Client: The target is an ArsR family transcriptional regulator from Halobacteria: MSASDAEAVNDDPSIDRWERVRDLPPSAKLVAKVLEYEETLSQSELAEETLLPPRTVRYALTRLEEADAVESRFSFTDARKRLYTLAL

The starting nanobody, numbered sequentially along its chain, is: QVQLQESGGGSVQAGGSLKLSCAASGRETKPLPIGWFRQAPGQDREFVATIFIKILDFYADSVKGRFTISRDNAKNTGYLQMNSLKPEDTAVYYCAARRSRRADEQGRSKYWGQGTQVTVSS

Predicted complex (target, then binder):
């Protein structure tokens, strides 16, 4: 095994899964933390839960998606609504 | 029901400081986000800061570095320390808090205080 494959640390289930959000803006960390508590929320529900402006929530979710820290799906009960879940 | 009461507003000269308090009463046992908003005459209400639990906070760009949000969970009270105040900080300041995890049956998940006036003279 080559030492140059230090990314093998990413395969260890005991590694802090929050490392993917460590360098993200405070808004993204706040949204991620609320999703940990609430599990699955829409964008509007996240704005309510965080008291952040809606555009700040959208930005935070973009950053979290770019970091593969959240995933989304459309709601079965309202196909216009995306639901976000923590993917850490 | 959560009721919120702001205090600590007043008049100060530019460069001065004020500390606002937001006392929450009611039956919430878990930490709520507490936020601060403000509204100047003729303007829409604008976001100032929010804090979730004691360590996750976020600020509007216009107040970053001058304002500090904090909370005391034992007293169920949020605070906004405002330093280096400018005339453009003049506004009615409102606190907001989230009800517990679920909205009420009518969809309401957020509560507002009555507001406290902050006036900064040049």
């Amino acid at each position: 095994m080559s030492a140059s494959d230090a990314e093998a640390v990413n395969d260890d289930p005991s590694i802090d899964r929050w490392e993917r959000v460590r360098d993200l803006p405070p808004s993204a960390k706040l949204v991620a933390k609320v999703l940990e508590y609430e599990e699955t929320l829409s964008q509007s529900e996240l704005a309510e839960e965080t008291l952040l402006p809606p555009r700040t929530v959208r930005y935070a979710l973009t950053r979290l998606e770019e970091a593969d820290a959240v995933e989304s799906r459309f709601s079965f009960t309202d196909a216009r609504k995306r639901l976000y879940t923590l993917a850490l | 029901q959560v009721q919120l009461q702001e205090s600590g507003g007043g008049s100060v000269q530019a460069g001065g400081s004020l500390k606002l308090s937001c006392a929450a009463s009611g039956r919430e046992t878990k930490p709520l986000p507490i936020g601060w908003f403000r509204q100047a005459p003729g303007q829409d209400r604008e976001f100032v800061a929010t804090i979730f639990i004691k360590i996750l906070d976020f600020y509007a760009d216009s107040v970053k570095g001058r304002f500090t949000i904090s909370r005391d969970n034992a007293k169920n009270t949020g605070y906004l320390q405002m330093n280096s105040l400018k005339p453009e900080d003049t506004a009615v300041y409102y606190c907001a808090a989230r009800r517990s995890r679920r909205a009420d049956e009518q969809g309401r998940s957020k509560y507002w205080g009555q507001g406290t006036q902050v006036t900064v003279s040049s």

Consultant: All structures and binding outcomes here are computed predictions, with no measurements behind them.

Client: The first trial is F52Y, in the nanobody's CDR2. How does it fare?

Consultant: Predicted binding is weaker, so the starting design remains the running best. F52 lies against the target's helical residues L30, K33, V34 and Y37, whereas the tyrosine variant cannot be placed reliably. Tyrosine adds only a hydroxyl, which suggests that this largely nonpolar patch accommodates a polar group poorly.

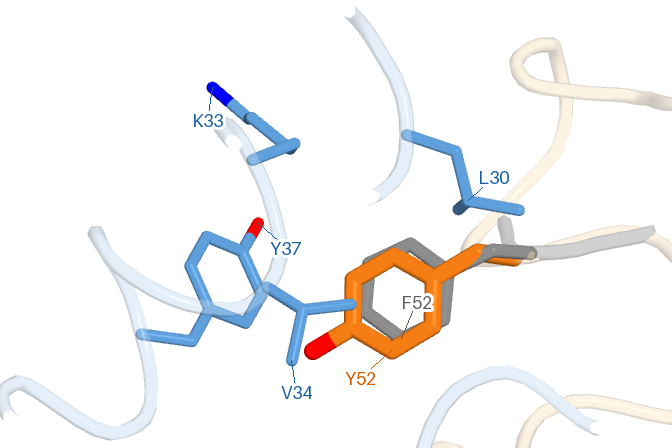
F52Y beside target L30, K33, V34 and Y37, with the old side chain gray, the new one orange and target residues blue. In every panel, a dashed line is a polar contact in that particular model; only those that persist from model to model count as bonds in the text.

Client: What about P33T, in CDR1?

Consultant: It is predicted to be very helpful and becomes the running best. Proline rests on target E49 and L51. Threonine keeps the L51 contact, adds one with target T50 and hydrogen-bonds to the backbone of E49. Elsewhere, the nanobody's framework residues F37 and F47 now reach target L51, and its I53 meets target Y37. Proline cannot donate a hydrogen bond, so the new bond plausibly helps seat the whole surface more closely.

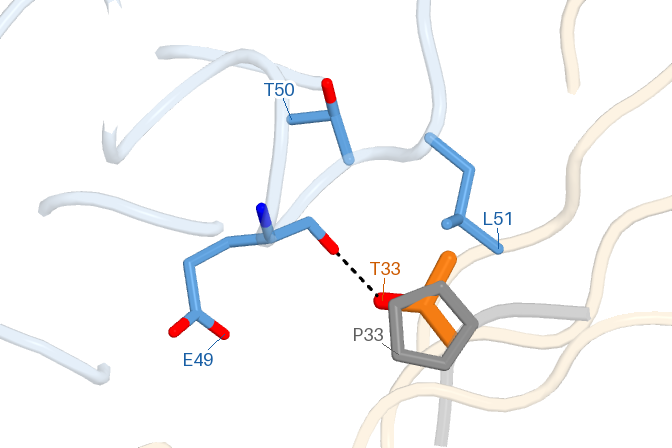
P33T with target E49, T50 and L51.

Client: And S100E, in CDR3?

Consultant: This mutation is predicted to be harmful and is dropped. Serine hydrogen-bonds to target E38, while glutamate finds no lasting partner. The likely cost is trading a hydrogen-bond donor for a negative charge beside an acidic residue.

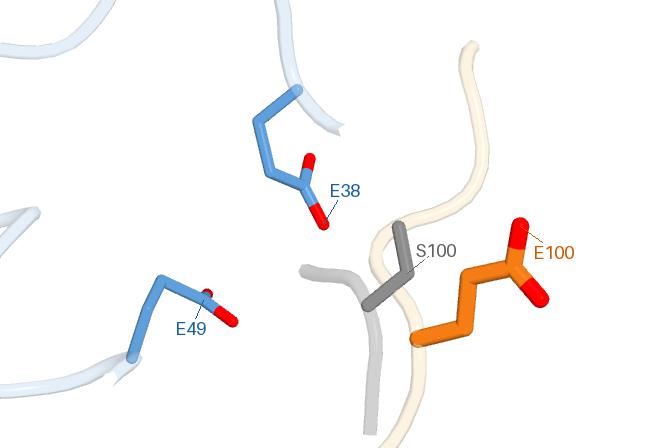
S100E with target E38 and E49.

Client: What does K110R do, also in CDR3?

Consultant: Predicted binding is about the same, so lysine stays. Both side chains lean on target L51. Arginine adds a salt bridge to target E48, but the nanobody's F47 loses its contact with L51, and the two effects may offset each other.

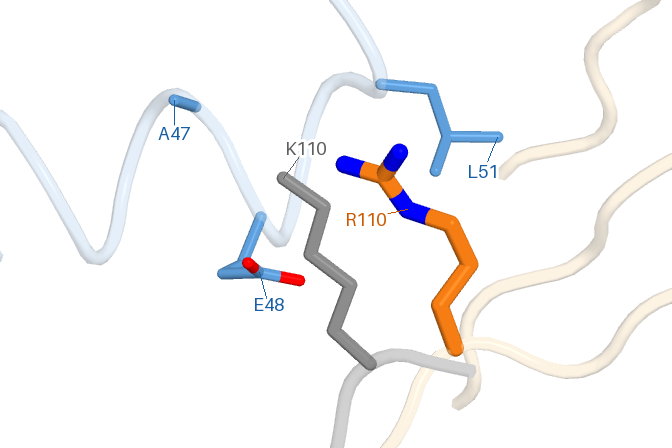
K110R with target A47, E48 and L51.

Client: How does L56F, in CDR2, turn out?

Consultant: Predicted binding is stronger, and F56 joins the running best. Leucine and phenylalanine contact the same target residues, K29, L30 and K33. The broader ring may cover that leucine and the hydrocarbon stems of the two lysines more fully. A backbone hydrogen bond also appears between nanobody R101 and target E38, and could contribute.

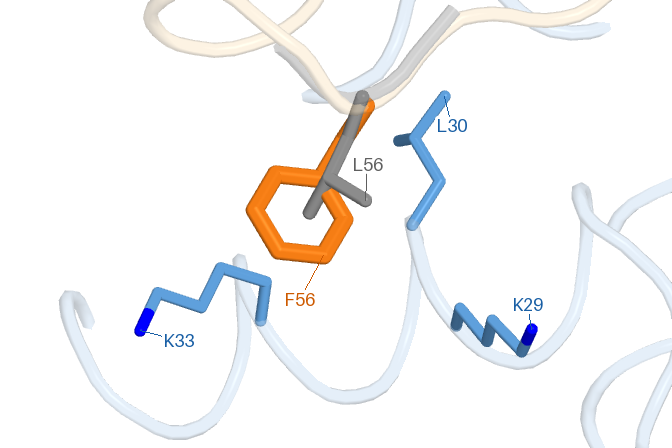
L56F with target K29, L30 and K33.

Client: What comes of T29I/R98K, in CDR1 and CDR3 respectively?

Consultant: The pair is predicted to be helpful, and both mutations are carried forward. Nanobody position 29 has no stable contact before or after. At 98, lysine preserves arginine's packing against target E48 and E49 and its salt bridge to E49, but no longer touches L51. Nanobody F58 also gains target P26. These contacts don't clearly explain the improvement, and neither mutation can be credited alone.

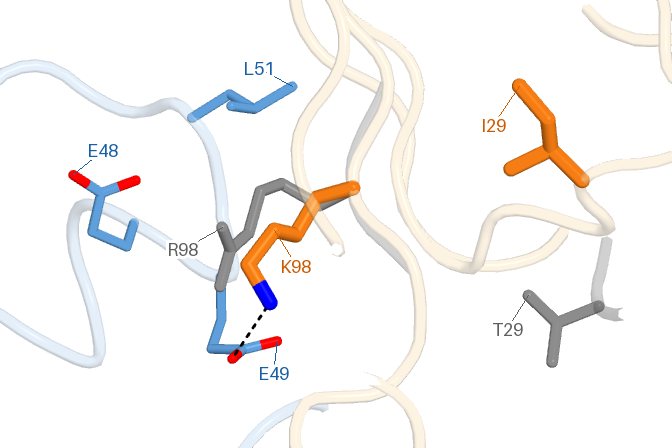
T29I/R98K with target E48, E49 and L51.

Client: And G35E/F58H, in CDR1 and CDR2?

Consultant: Predicted binding is much weaker, and neither is kept. In the running best, G35 grazes target L51 and F58 spreads across target P26, S27, L52 and T56. The variant has no dependable bound arrangement. A charge crowded against L51 could be responsible, as could a smaller, more polar ring at 58, but this trial cannot separate them.

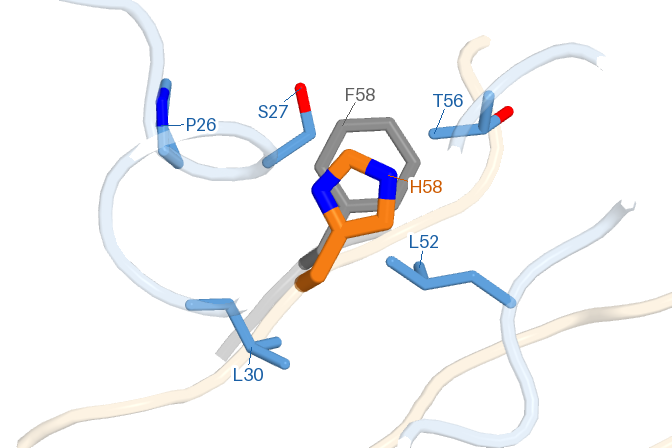
F58H, with the variant laid onto the earlier design's pose, beside target P26, S27, L30, L52 and T56.

Client: What happens with P31E, in CDR1?

Consultant: It is predicted to be harmful, so proline stays. Neither residue holds a contact with the target. Nanobody R101 loses its packing on target L41 and E49, while nanobody I53 and K98 pick up target K33 and L51, respectively. The effect seems indirect, perhaps because proline shapes the loop or because glutamate is unwelcome near an acidic target.

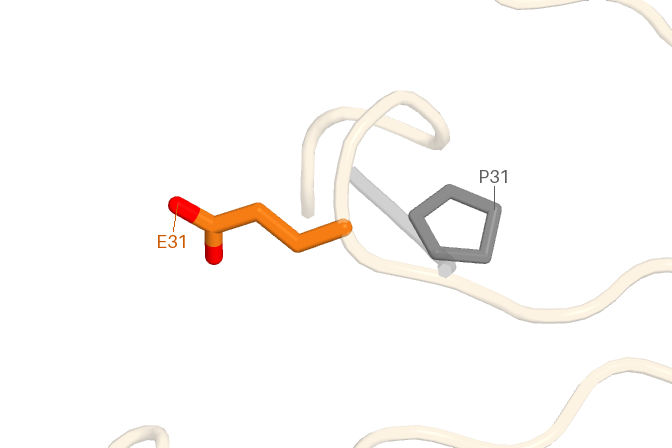
P31E, with the old binder laid onto the new pose and no target residue close enough to draw.

Client: How about F52V, back in CDR2?

Consultant: That is predicted to be harmless, though the running best keeps F52. Valine holds target L30 and V34 but gives up K33 and Y37. Nanobody I53 takes up K33, and nanobody F58 slips off target P26. Taken with the tyrosine result, this suggests that nonpolar character matters more here than an aromatic ring.

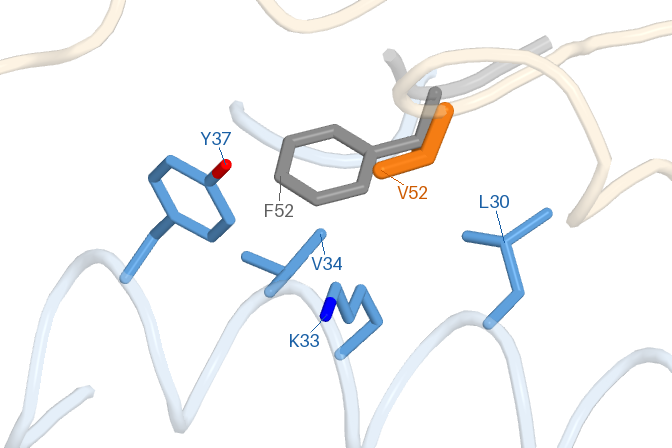
F52V with target L30, K33, V34 and Y37.

Client: And D57T, in the same loop?

Consultant: Predicted binding is essentially unchanged, and the mutation is not adopted. Either residue only brushes target P26 and L30, so this position appears peripheral. Nanobody F58 again loses P26 at no evident cost.

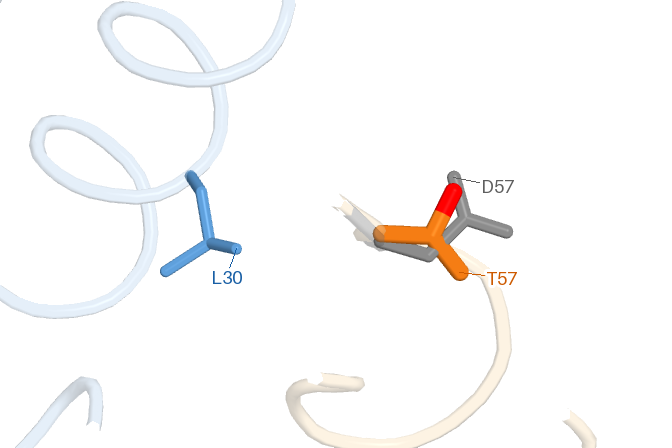
D57T with target L30.

Client: What is the result of E105G, in CDR3?

Consultant: It is predicted to be harmless, and E105 stays. Neither residue engages the target consistently, which probably explains why removing the side chain matters so little.

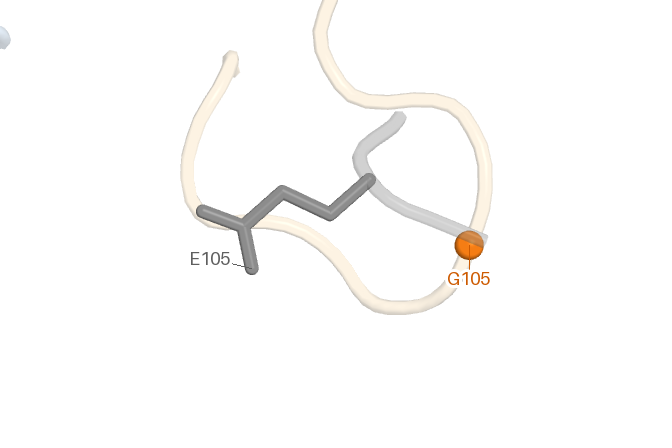
E105G, with the old binder laid onto the new pose and no target residue near enough to show.

Client: And R99I, also in CDR3?

Consultant: Predicted binding holds level, leaving the running best as it is. Arginine has only a glancing contact with target E49, and isoleucine has no persistent one. Nanobody R101 also lets go of target L41. The charge at 99 seems to contribute little.

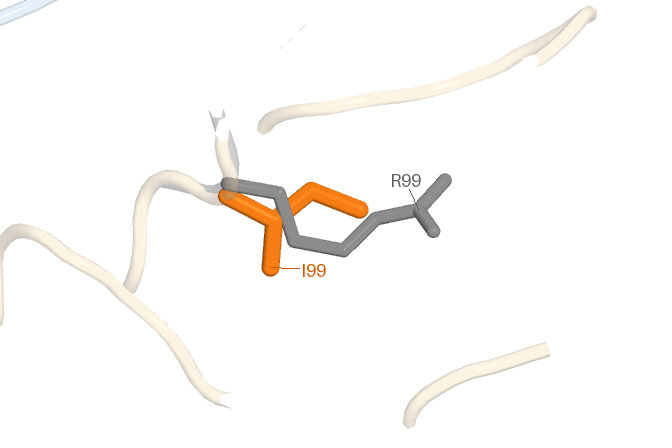
R99I, with no target residue close enough to draw.

Client: What does T33Y do in CDR1?

Consultant: It is predicted to be very harmful, so threonine stays. Locally, tyrosine keeps the hydrogen bond to the target's E49 backbone and the packing on its T50 and L51. It even adds packing on E49 and a bond to the target's T50 backbone. However, the nanobody's own T50 loses its bond to that same backbone and its contact with target L52, and nanobody F47 loses target P53. The bulky ring seems to win its contacts by displacing more valuable ones.

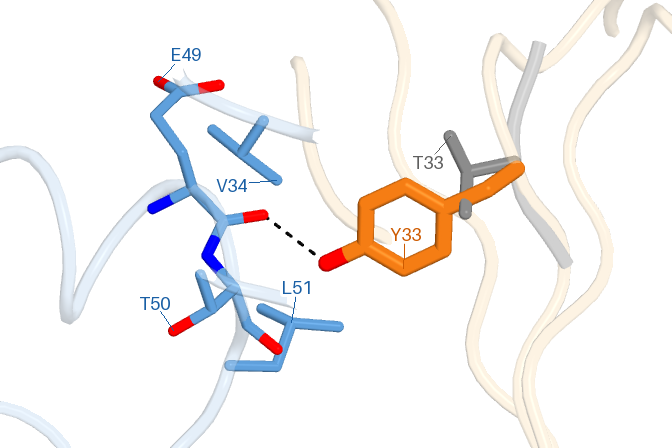
T33Y, with the old binder laid onto the new pose, beside target V34, E49, T50 and L51.

Client: How does R101Q, in CDR3, compare?

Consultant: There is little change in predicted binding, and it is not kept. Arginine lies along target E38, L41 and E49 and forms a salt bridge with E45. Glutamine retains only E49, while nanobody R102 gains a hydrogen bond to the backbone of target Y37, which may compensate.

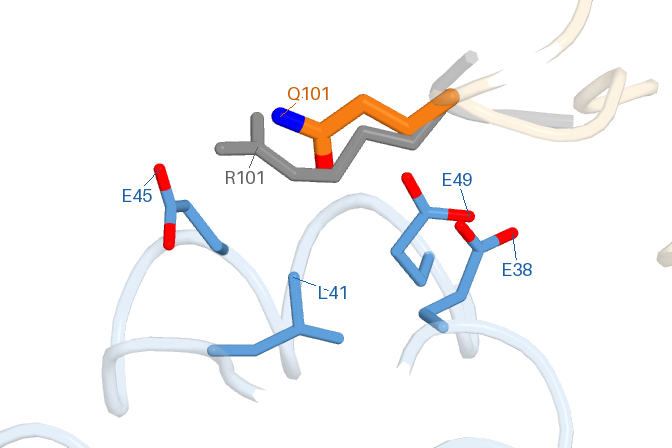
R101Q with target E38, L41, E45 and E49.

Client: And R101I at the same position?

Consultant: This too is predicted to be harmless, and arginine remains. Isoleucine cannot form the salt bridge, but it rests against target E45 and E49, with a backbone hydrogen bond to E49. Charged, polar and nonpolar residues all fare alike, so arginine's contacts look replaceable.

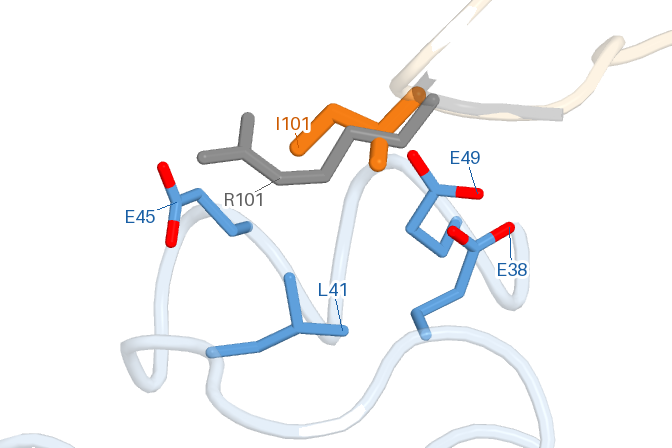
R101I with target E38, L41, E45 and E49.

Client: What about F52S, in CDR2?

Consultant: Predicted binding is far weaker, and the mutation is discarded. Where phenylalanine covers target L30, K33, V34 and Y37, serine scarcely reaches L30. New packing of nanobody S100 on target Y37 and nanobody R101 on target E45 does not make up the difference. Since valine is tolerated and tyrosine is not, the likely requirement is a nonpolar side chain large enough to cover L30 and V34.

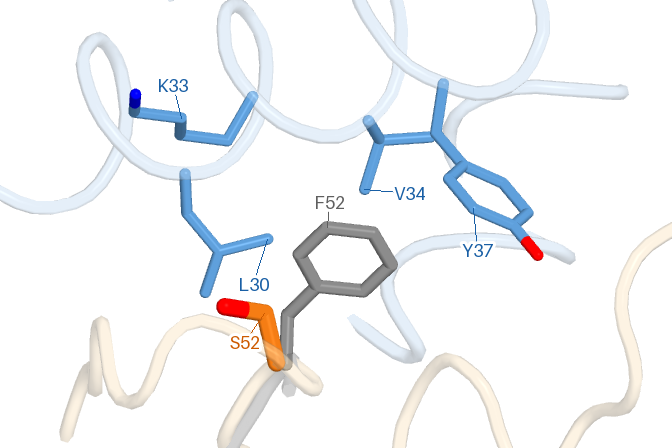
F52S with target L30, K33, V34 and Y37.

Client: How does F58Y fare, further along CDR2?

Consultant: It is predicted to be harmless, with F58 staying in the running best. Both rings contact target P26, S27, L52 and T56. The added hydroxyl presumably has room here or faces solvent, unlike at nanobody position 52.

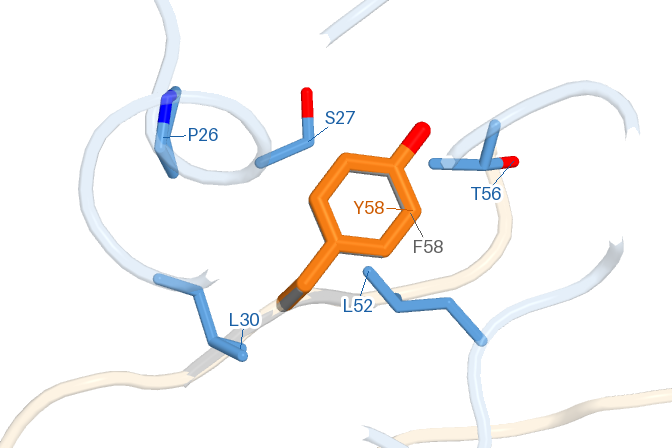
F58Y with target P26, S27, L30, L52 and T56.

Client: What happens when two CDR2 mutations are combined as F52V/D57T?

Consultant: Predicted binding is again about the same, so the pair is not carried forward. Valine keeps target L30 and V34 while losing K33 and Y37, and threonine skims target P26 and L30 as aspartate does. Nanobody I53 gains K33 and nanobody F58 loses P26, just as with F52V alone. Nothing suggests that the mutations reinforce each other.

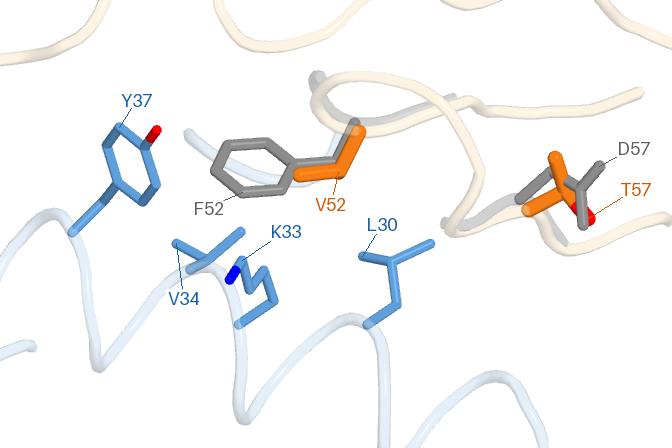
F52V/D57T with target L30, K33, V34 and Y37.

Client: And T50F, in the nanobody's CDR2?

Consultant: It is predicted to be severely harmful, and threonine stays. That threonine hydrogen-bonds to the backbone of target T50 and sits against target L52. With phenylalanine, no trustworthy placement emerges. The ring has no hydroxyl to make the bond and is probably too large for the space. T33Y loses the same bond, which supports its importance.

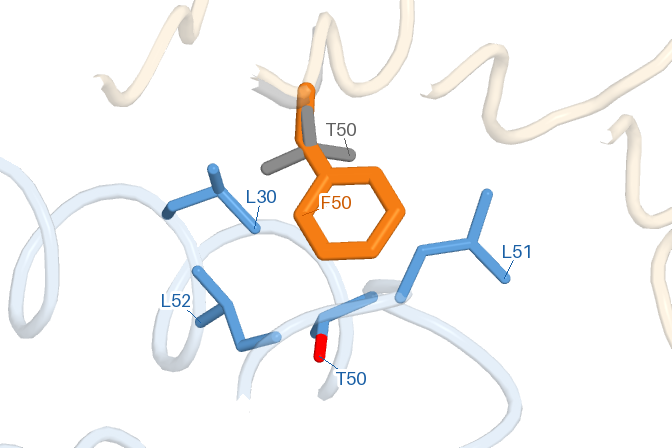
Nanobody T50F, with the variant laid onto the earlier design's pose, beside target L30, T50, L51 and L52.

Client: Which design is best overall?

Consultant: It carries T29I/P33T/L56F/R98K, with a confidently modelled interface and much stronger predicted binding than the start. Its sequence is: QVQLQESGGGSVQAGGSLKLSCAASGREIKPLTIGWFRQAPGQDREFVATIFIKIFDFYADSVKGRFTISRDNAKNTGYLQMNSLKPEDTAVYYCAAKRSRRADEQGRSKYWGQGTQVTVSS

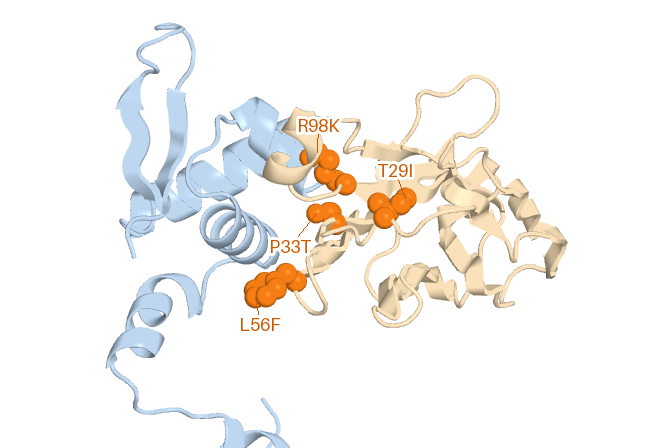
The whole final complex, with the target pale blue, the binder pale orange and side chains that differ from the start as orange spheres.

Client: So what does this target want from a binder?

Consultant: The predictions favor compact hydrogen-bonding side chains at nanobody positions 33 and 50, where threonines engage the backbone of target E49 and T50. Beside them, framework F37 and F47 cover the target's nonpolar L51, L52 and P53.

They also favor a hydrophobic CDR2 against the target's helix from P26 to Y37. In the nanobody, that means phenylalanine or valine at 52, phenylalanine over leucine at 56, and phenylalanine or tyrosine at 58.

In CDR3, K98, R101, R102 and K110 pair with target E49, E45, E39 and E48, respectively. Positive charge appears to suit that acidic surface, although R101 is replaceable and arginine at 110 brings no predicted gain.

The predictions disfavor bulky rings at nanobody positions 33 and 50, serine or tyrosine at 52, glutamate at 31 or 100, and the G35E/F58H combination. Above all, they favor preserving the threonines' backbone hydrogen bonds and the nearby nonpolar packing over adding contacts at their expense.